How a three-helix minibinder meets a WYL domain protein

The target is a WYL domain-containing protein from Alteromonadales, and the sequence used here may be one domain of it. WYL domains are common in bacterial transcription regulators. The binder is a minibinder of 89 residues, folded as three helices joined by short loops.

Target sequence: MSKLPIKLHVISELDEINQQIMPLKALADRERSAIYGLTGMVYTPHIDDYMQASIKKAAILACLKEQGILALSKVELISTALDSLHKRARNNAIVEYDGNRYQRRFSPLKLSKSGKVVSKWARYWFLQSPNGKVDTEWEYQVREIWPAYFLIRTTDL

Starting design: MSMRELMISFFKMALKDFRLMFLAVKANGDLSKEQKKEQMKVIRKILKTIEKLLKILKSGKDDEESKQQIASYYNELAALIKENNALRQ

Predicted starting complex, target first:
């Protein structure tokens, strides 16, 4: 179940995990650059730490929202509605909802033990701006709400 | 941890990351069919080169021929990664 208490302690835990994540992201970004640029660094301990902290933050947020301590955002409410209305939407499918266009996105999160298939997909929606590009504020909010979907190594392709 | 063990750990992580990148490129709706083919081709070469490096490293062989092969694959990998980075630009 959730590790979080019901009220004030839960909010302070969100502040604590946010403070923990900020320097971890910078260190993990540097370590990922070593992989993609062969910079000579072979010791990458912070990539896993960042991943675990991001998963913990997602659990804290889910707990606070289930308890009613945090309200669901407009992004979450619309995403829930889109999931219900378009249960079979394929990756990159564009749908219309309440005058706006949304694109279904799949991103690989985890590989099978063989490494040949995706064992876990992140699935989310991006709002399209009128020019057909991703709305940056919506994208920012999606990344903040579901940080575990956007681990440093896989989600920015 | 020995240098060999560190290199094995690093290339195992790199293998996983480039496999994820390959599949992310394949799923990326913002790329044209041609961009996908080109990027996936380079990533496939990267994966193959990393697999060859891991095989030699895991064998434990330390003779001059093995050292030469590692250096050669490392140079090939560096060139492929530069090519991959240019395609993502």
């Amino acid at each position: 179940m959730s590790k979080l208490p019901i009220k004030l302690h839960v909010i302070s835990e969100l502040d604590e995990i946010n403070q923990q994540i900020m320097p971890l992201k910078a260190l993990a970004d540097r370590e990922r650059s070593a992989i993609y640029g062969l910079t000579g660094m072979v010791y990458t301990p912070h990539i896993d730490d960042y991943m675990q902290a991001s998963i913990k933050k997602a659990a804290i947020l889910a707990c606070l929202k289930e308890q009613g301590i945090l309200a669901l955002s407009k992004v979450e409410l619309i995403s829930t509605a889109l999931d219900s209305l378009h249960k079979r939407a394929r990756n990159n499918a564009i749908v219309e909802y309440d005058g706006n266009r949304y694109q279904r996105r799949f991103s690989p999160l985890k590989l099978s033990k063989s490494g040949k298939v995706v064992s876990k997909w992140a699935r989310y929606w991006f709002l399209q701006s009128p020019n057909g590009k991703v709305d940056t504020e919506w994208e920012y909010q999606v990344r903040e709400i579901w940080p575990a979907y956007f681990l440093i190594r896989t989600t920015d392709l | 941890m020995s240098m060999r063990e560190l290199m094995i750990s690093f290339f195992k992580m790199a293998l996983k990351d480039f496999r994820l990148m390959f599949l992310a490129v394949k799923a990326n709706g913002d790329l044209s069919k041609e961009q996908k083919k080109e990027q996936m081709k380079v990533i496939r070469k990267i994966l193959k080169t990393i697999e060859k490096l891991l095989k030699i490293l895991k064998s434990g062989k330390d003779d001059e021929e093995s050292k030469q092969q590692i250096a050669s694959y490392y140079n090939e990998l560096a060139a492929l990664i530069k090519e991959n980075n240019a395609l993502r630009q």

How does the starting design sit on the target? The model gives no dependable answer: it does not settle on one placement, so no contact can be trusted yet. No binding was measured here; the structures and the effects alike are what a structure prediction model computes. Each mutant below changes one or more binder residues in the incumbent, the best design so far, and is compared with it. An edit written L23→F replaces leucine 23 of the binder with phenylalanine.

Problem: The first mutant carries three edits to the starting design: L23→F on helix 1, and A71→S and I81→V on helix 3. None of the old residues has a contact that can be relied on. What might one larger aromatic side chain and two small changes do?

Solution: Computed binding goes up by a large margin, and this mutant becomes the incumbent with all three edits. Binder F23 now lies against P108, L111, K116, V117 and V118 of the target, and V81 rests on target Y36, while S71 touches nothing steadily. The broad, greasy ring of F23 probably suits this mostly nonpolar patch, but the three edits came together, so the credit cannot be divided.

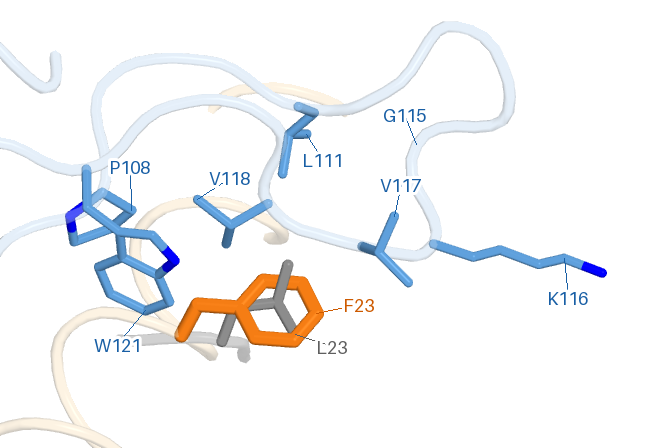
Close-up of the L23→F edit, with the old side chain gray, the new one orange, and target residues including P108, L111, K116 and V118 in blue. Each close-up shows one of several predicted models, with close polar atoms joined by dashes; the discussion ignores those that don't recur across predictions.

Problem: Binder F18, on helix 1, packs against target Y36. The edit F18→L keeps the side chain nonpolar but removes the ring. Does the interface need that ring?

Solution: Computed binding stays about level, and the incumbent keeps F18. L18 makes no steady contact with the target. Elsewhere, binder D17 hydrogen-bonds to the backbone of target R153, M21 packs on T155, and N85 packs on Y36. These new contacts may make up for the lost ring, which would explain the small net effect.

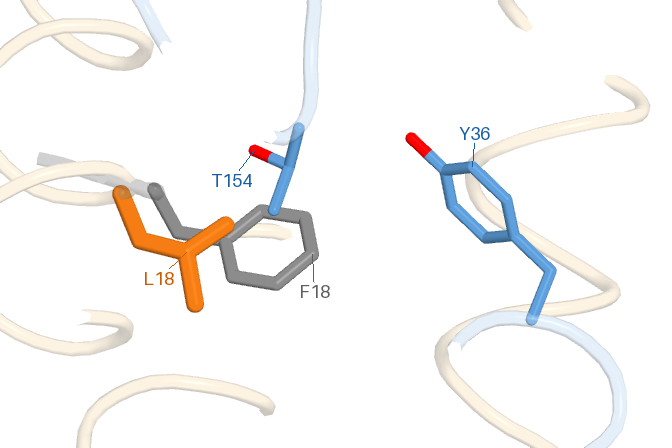
Close-up of the F18→L edit, with target residues Y36 and T154 drawn.

Problem: Binder M21, also on helix 1, only grazes target T154 and T155. The edit M21→Q swaps an oily side chain for a polar one of similar length. Which fits better beside two threonines?

Solution: The edit is expected to enhance affinity, by a plain margin, and Q21 joins the incumbent. Q21 hydrogen-bonds to target T154 and packs on T155. Around it, binder A24 reaches L157, Y74 reaches G40, and R88 hydrogen-bonds to T155. A likely reason is that glutamine can pair with a threonine hydroxyl, which methionine does poorly.

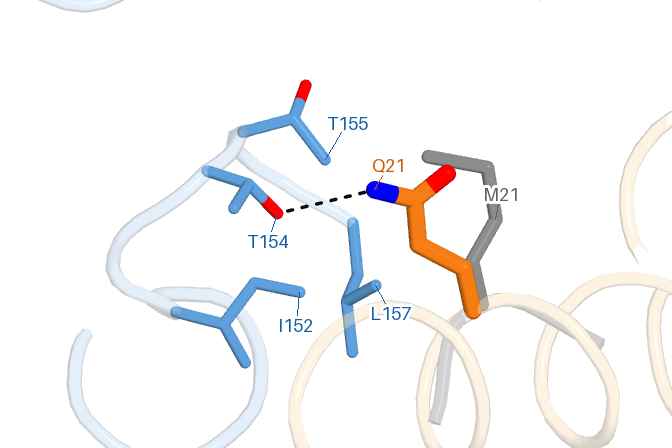
Close-up of the M21→Q edit, with target residues I152, T154, T155 and L157 drawn.

Problem: In the loop after helix 1, binder D30 forms a salt bridge with target R105. The edit D30→R reverses the binder's charge. What happens when arginine faces arginine?

Solution: Computed binding goes down steeply, so D30 stays in the incumbent. R30 packs on target V134, but its positive charge now lies close to that of R105. Repulsion in place of attraction is the probable cause.

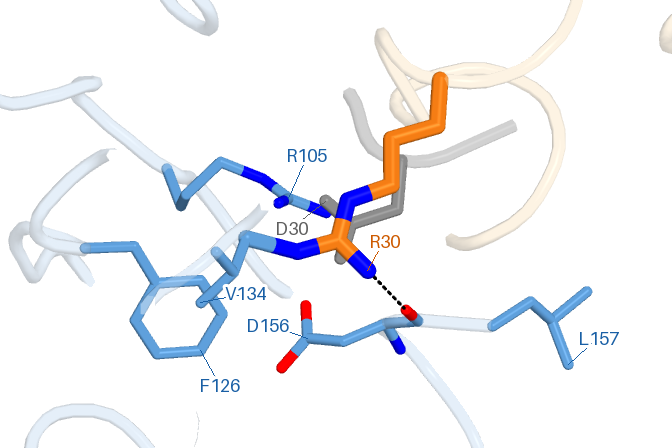
Close-up of the D30→R edit, with target residues including R105 and V134 drawn.

Problem: Binder M13, on helix 1, packs on target R153. The edit M13→W puts a much bulkier aromatic in its place. Does more surface mean a better hold?

Solution: No real change is predicted, and the incumbent keeps M13. W13 packs on the same R153. Binder D17 gains a hydrogen bond to T154 and R88 one to the backbone of T155, while F10 loses I35, F18 loses Y36 and A24 loses L157. The extra bulk seems to buy nothing new at this position, and the gains and losses around it may roughly cancel.

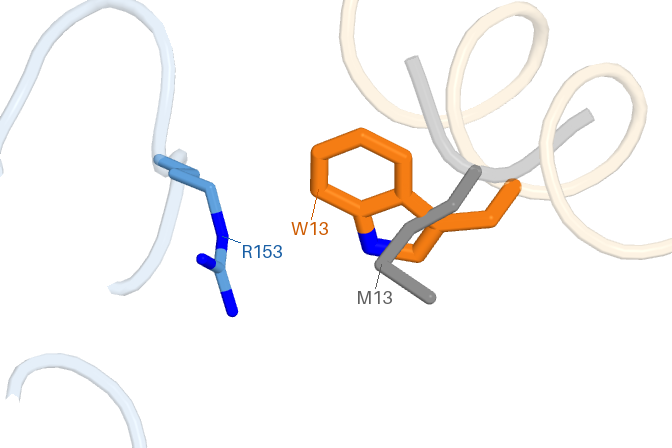
Close-up of the M13→W edit, with target residue R153 drawn.

Problem: Binder R19, on helix 1, packs on target L111 and G115. The edit R19→H replaces a long, flexible, charged side chain with a shorter ring. Can histidine do the same work?

Solution: This edit is expected to reduce affinity severely, and R19 remains. H19 still packs on L111 but no longer on G115, and the whole binder shifts. F10 and L77 of the binder gain L38, while D17 loses T154, A24 loses L157 and Y74 loses G40. The shorter reach of histidine may play a part, though these contacts do not fully account for so large a drop.

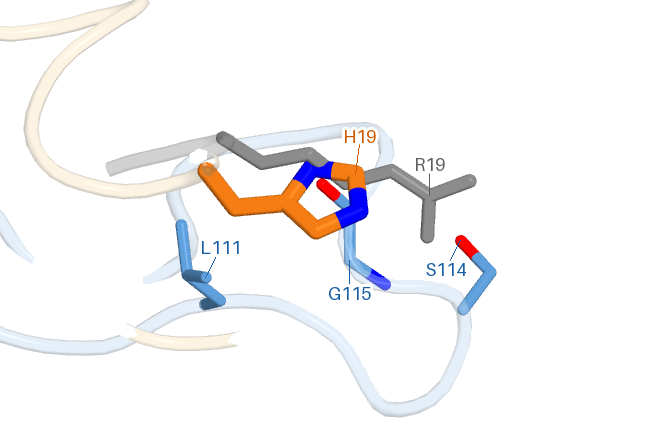
Close-up of the R19→H edit, with target residues L111, S114 and G115 drawn.

Problem: Binder V81, on helix 3, packs on target Y36. The edit V81→I adds a single carbon. Is there anything for it to gain?

Solution: Against the incumbent, the computed result is essentially even, and V81 is kept. I81 packs on Y36 just as valine does. Binder F10 and L77 pick up L38, but A24 loses L157, Y74 loses G40, and R88 loses a hydrogen bond to the backbone of D156. Valine and isoleucine are so alike that a near tie is unsurprising.

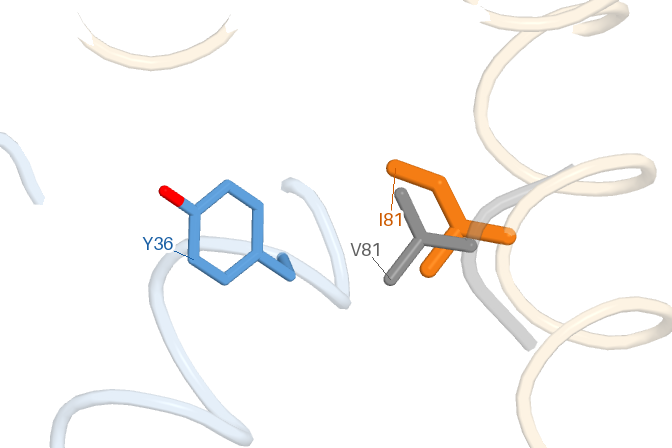
Close-up of the V81→I edit, with target residue Y36 drawn.

Problem: Binder F10, on helix 1, packs on target I35, Y36 and V42. The edit F10→W offers a larger aromatic. Will a bigger ring system improve on phenylalanine?

Solution: Computed binding hardly moves, and F10 stays. W10 packs on M41 and V42, giving up I35 and Y36. Binder R88 trades its hydrogen bond to T155 for one to the backbone of T154, D17 loses T154 and A24 loses L157. Either aromatic apparently finds nonpolar neighbors here, so the exchange comes out about equal.

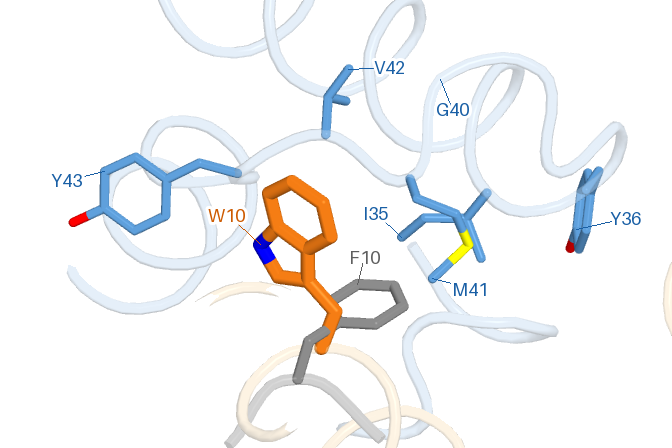
Close-up of the F10→W edit, with target residues including I35, Y36, M41 and V42 drawn.

Problem: Binder A78, on helix 3, packs on target Y36. The edit A78→S adds one hydroxyl group. Could a small polar group earn its place here?

Solution: The two designs come out about equal, so A78 is retained. S78 hydrogen-bonds through its side chain to the backbone of Y36, while binder R88 loses its hydrogen bond to T155. One polar contact gained and another lost may explain why the balance barely shifts.

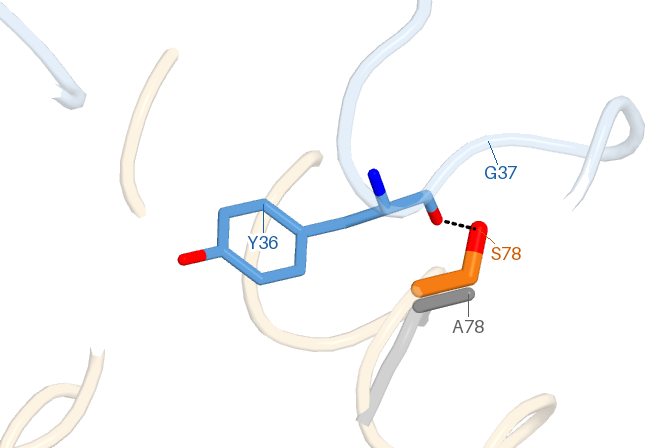
Close-up of the A78→S edit, with target residues Y36 and G37 drawn.

Problem: Three edits now fall together on helix 1: L20→I, F23→L and A24→E. Binder L20 packs on target P108, L111 and I152; F23 on P108, L111, K116 and V118; A24 on P108 and L157. How much change can this stretch absorb?

Solution: Computed binding falls sharply, and the incumbent keeps L20, F23 and A24. The model no longer finds a placement it can stand behind, so no new contacts can be read. A charged glutamate beside nonpolar P108 looks costly, but with three edits at once the blame cannot be assigned.

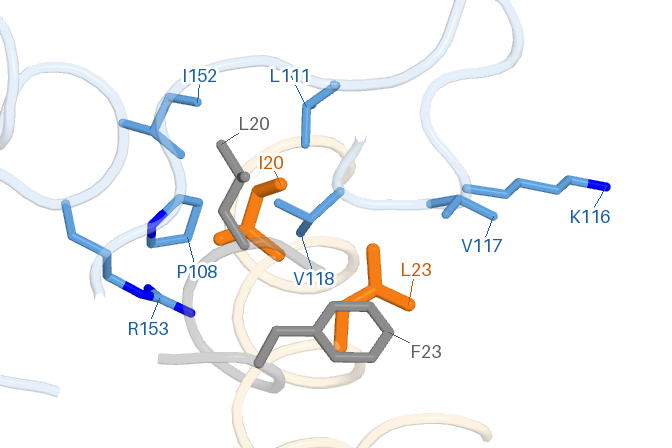
Close-up of the F23→L and L20→I edits, with target residues including P108, L111, V118 and I152 drawn.

Problem: Binder R19 comes up again, still packed on target L111 and G115. This time the edit is R19→L, which removes the charge but keeps a nonpolar chain. Does this position need arginine's charge?

Solution: The prediction shows no meaningful change, and R19 stays. L19 packs on L111 and, like H19 before it, misses G115. Losing G115 or the positive charge is therefore not enough to explain the histidine result. Leucine may cope because its nonpolar side chain suits L111.

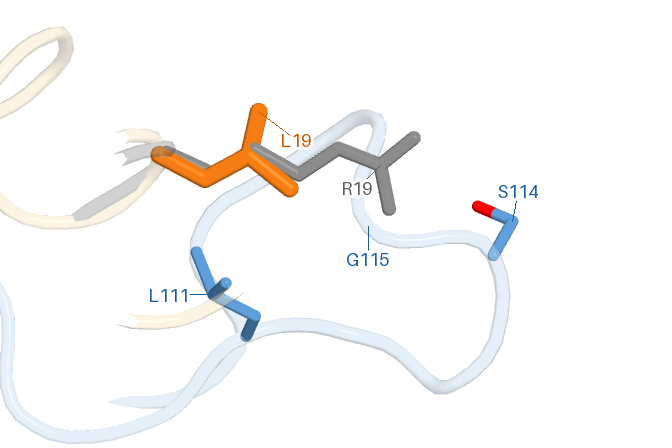
Close-up of the R19→L edit, with target residues L111, S114 and G115 drawn.

Problem: Binder Y74, on helix 3, packs on target G40 and hydrogen-bonds to its backbone. The edit Y74→F keeps the ring and deletes the hydroxyl. What is that hydrogen bond worth?

Solution: Very little, by this computation: the mutant ranks level with the incumbent, which keeps Y74. F74 still packs on G40 without the hydrogen bond. The ring's packing may supply most of what this residue offers.

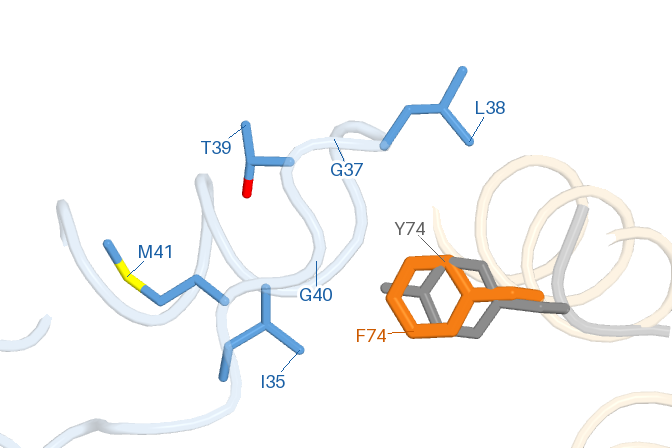
Close-up of the Y74→F edit, with target residues including L38, G40 and M41 drawn.

Problem: Return to binder V81, which packs on target Y36. The edit V81→Y is far larger than the earlier change to isoleucine. Does reaching farther help?

Solution: Predicted affinity is about the same, and V81 is kept. Y81 packs on I35, Y36 and L38, and binder A78 also gains L38. More contacts bring no clear benefit, perhaps because burying a tyrosine has costs that offset them.

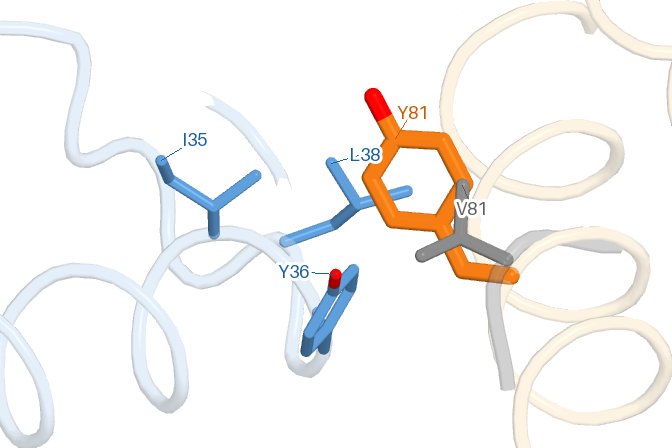
Close-up of the V81→Y edit, with target residues I35, Y36 and L38 drawn.

Problem: Binder F23 packs on target P108, L111, K116 and V118. The edit F23→E, made alone, puts a negative charge there. Could a nearby lysine, K116, make glutamate welcome?

Solution: It does not: computed binding drops heavily, and F23 stays in the incumbent. E23 packs only on P108 and V118, and the binder shifts. Binder R19 loses G115, A24 loses L157 and Y74 loses G40. A charged side chain is probably a poor match for a largely nonpolar patch.

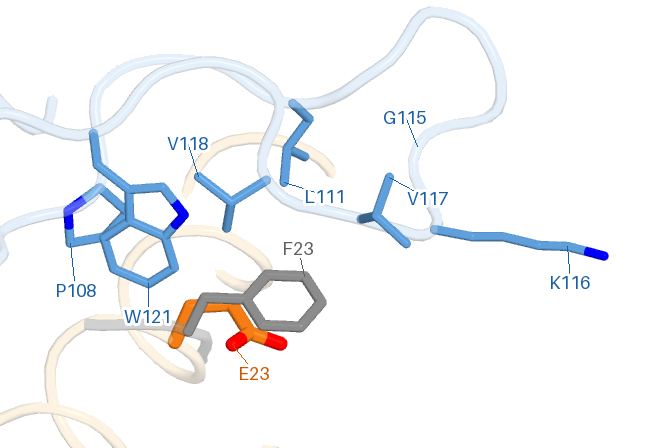
Close-up of the F23→E edit, with target residues including P108, L111, K116 and V118 drawn.

Problem: Binder A78 packs on target Y36. The edit A78→K brings in a long, positively charged chain. Is there room, and is there a partner?

Solution: The outcome is nearly unchanged, and A78 remains. K78 makes only slight contact with L38, while binder Y74 moves its packing from G40 to L38. With no acidic partner among its contacts, the lysine probably adds little.

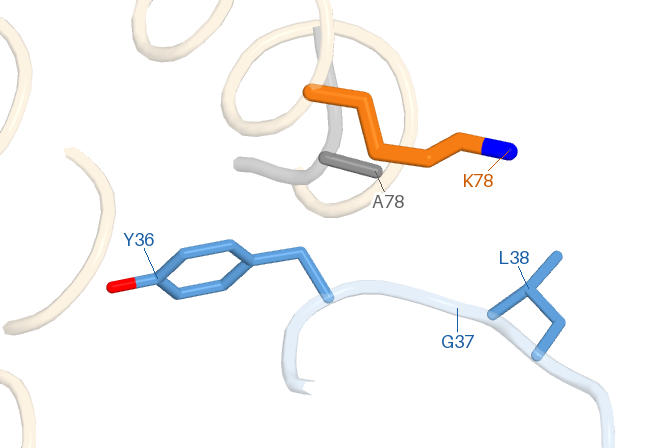
Close-up of the A78→K edit, with target residues Y36, G37 and L38 drawn.

Problem: Binder D17, on helix 1, packs on target I152, R153 and T154. The edit D17→M exchanges a short acidic side chain for a longer nonpolar one. Which serves the helix better?

Solution: Computed binding goes up, by a plain margin, and M17 enters the incumbent. The binder shifts, so that M17 packs on R32, I35 and Y36, and its backbone hydrogen-bonds to Y36. Binder F10 gains L38 and M41, and M13 exchanges R153 for I35; A24 loses L157 and Y74 loses G40. Methionine's nonpolar chain likely suits I35 and Y36 better than an acid would.

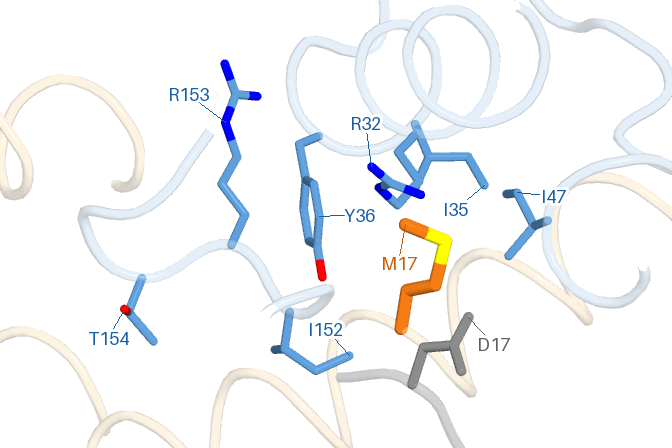
Close-up of the D17→M edit, with target residues including R32, I35, Y36 and R153 drawn.

The best design overall is this last incumbent, which carries L23→F, A71→S, I81→V, M21→Q and D17→M. It is predicted to bind far better than the starting design, and the model now places it with confidence.

Final design: MSMRELMISFFKMALKMFRLQFFAVKANGDLSKEQKKEQMKVIRKILKTIEKLLKILKSGKDDEESKQQISSYYNELAALVKENNALRQ

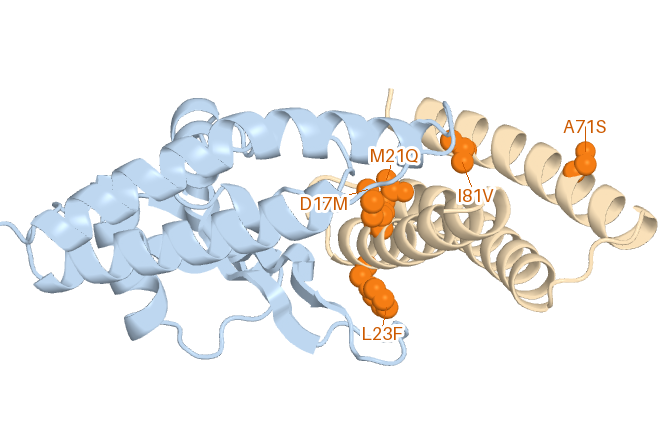
The whole final complex, with the target pale blue, the binder pale orange, and the side chains that differ from the starting design shown as orange spheres.

What does this target want from a binder? The predictions favor a first helix that carries most of the interface on nonpolar side chains. At one end, binder F10, M13, M17 and F18 meet target I35 and its neighbors, with F10 also reaching M41 and V42. Position 17 favors methionine over aspartate. Positions 10, 13 and 18 look more forgiving: tryptophan at 10 or 13, or leucine at 18, changes little.

Farther along, binder F23 sits on target P108, L111 and K116 to V118. An aromatic is favored there and glutamate is to be avoided; leucine is less certain, because it was tried in the starting design and alongside other edits. L20 and A24 lie on the same patch, but their edits came only together with one at F23, so their separate needs remain open. At position 19, arginine and leucine both serve, while histidine is best avoided.

Charge matters at the loop. Binder D30 pairs with target R105, and the predictions favor keeping an acid there and never an arginine. In the final model K16 also pairs with target D48, though no edit tests it. Glutamine is favored over methionine at 21, but its contact moves from T154 and T155 to Y36 in the final design, so the reason is less settled than the preference.

Helix 3 plays a supporting part. Positions 74, 78 and 81 accept the changes tried with little predicted effect, so extra size or one more hydrogen bond there is no sure route to improvement. The predictions favor protecting the nonpolar face of helix 1 and the acid at 30 first.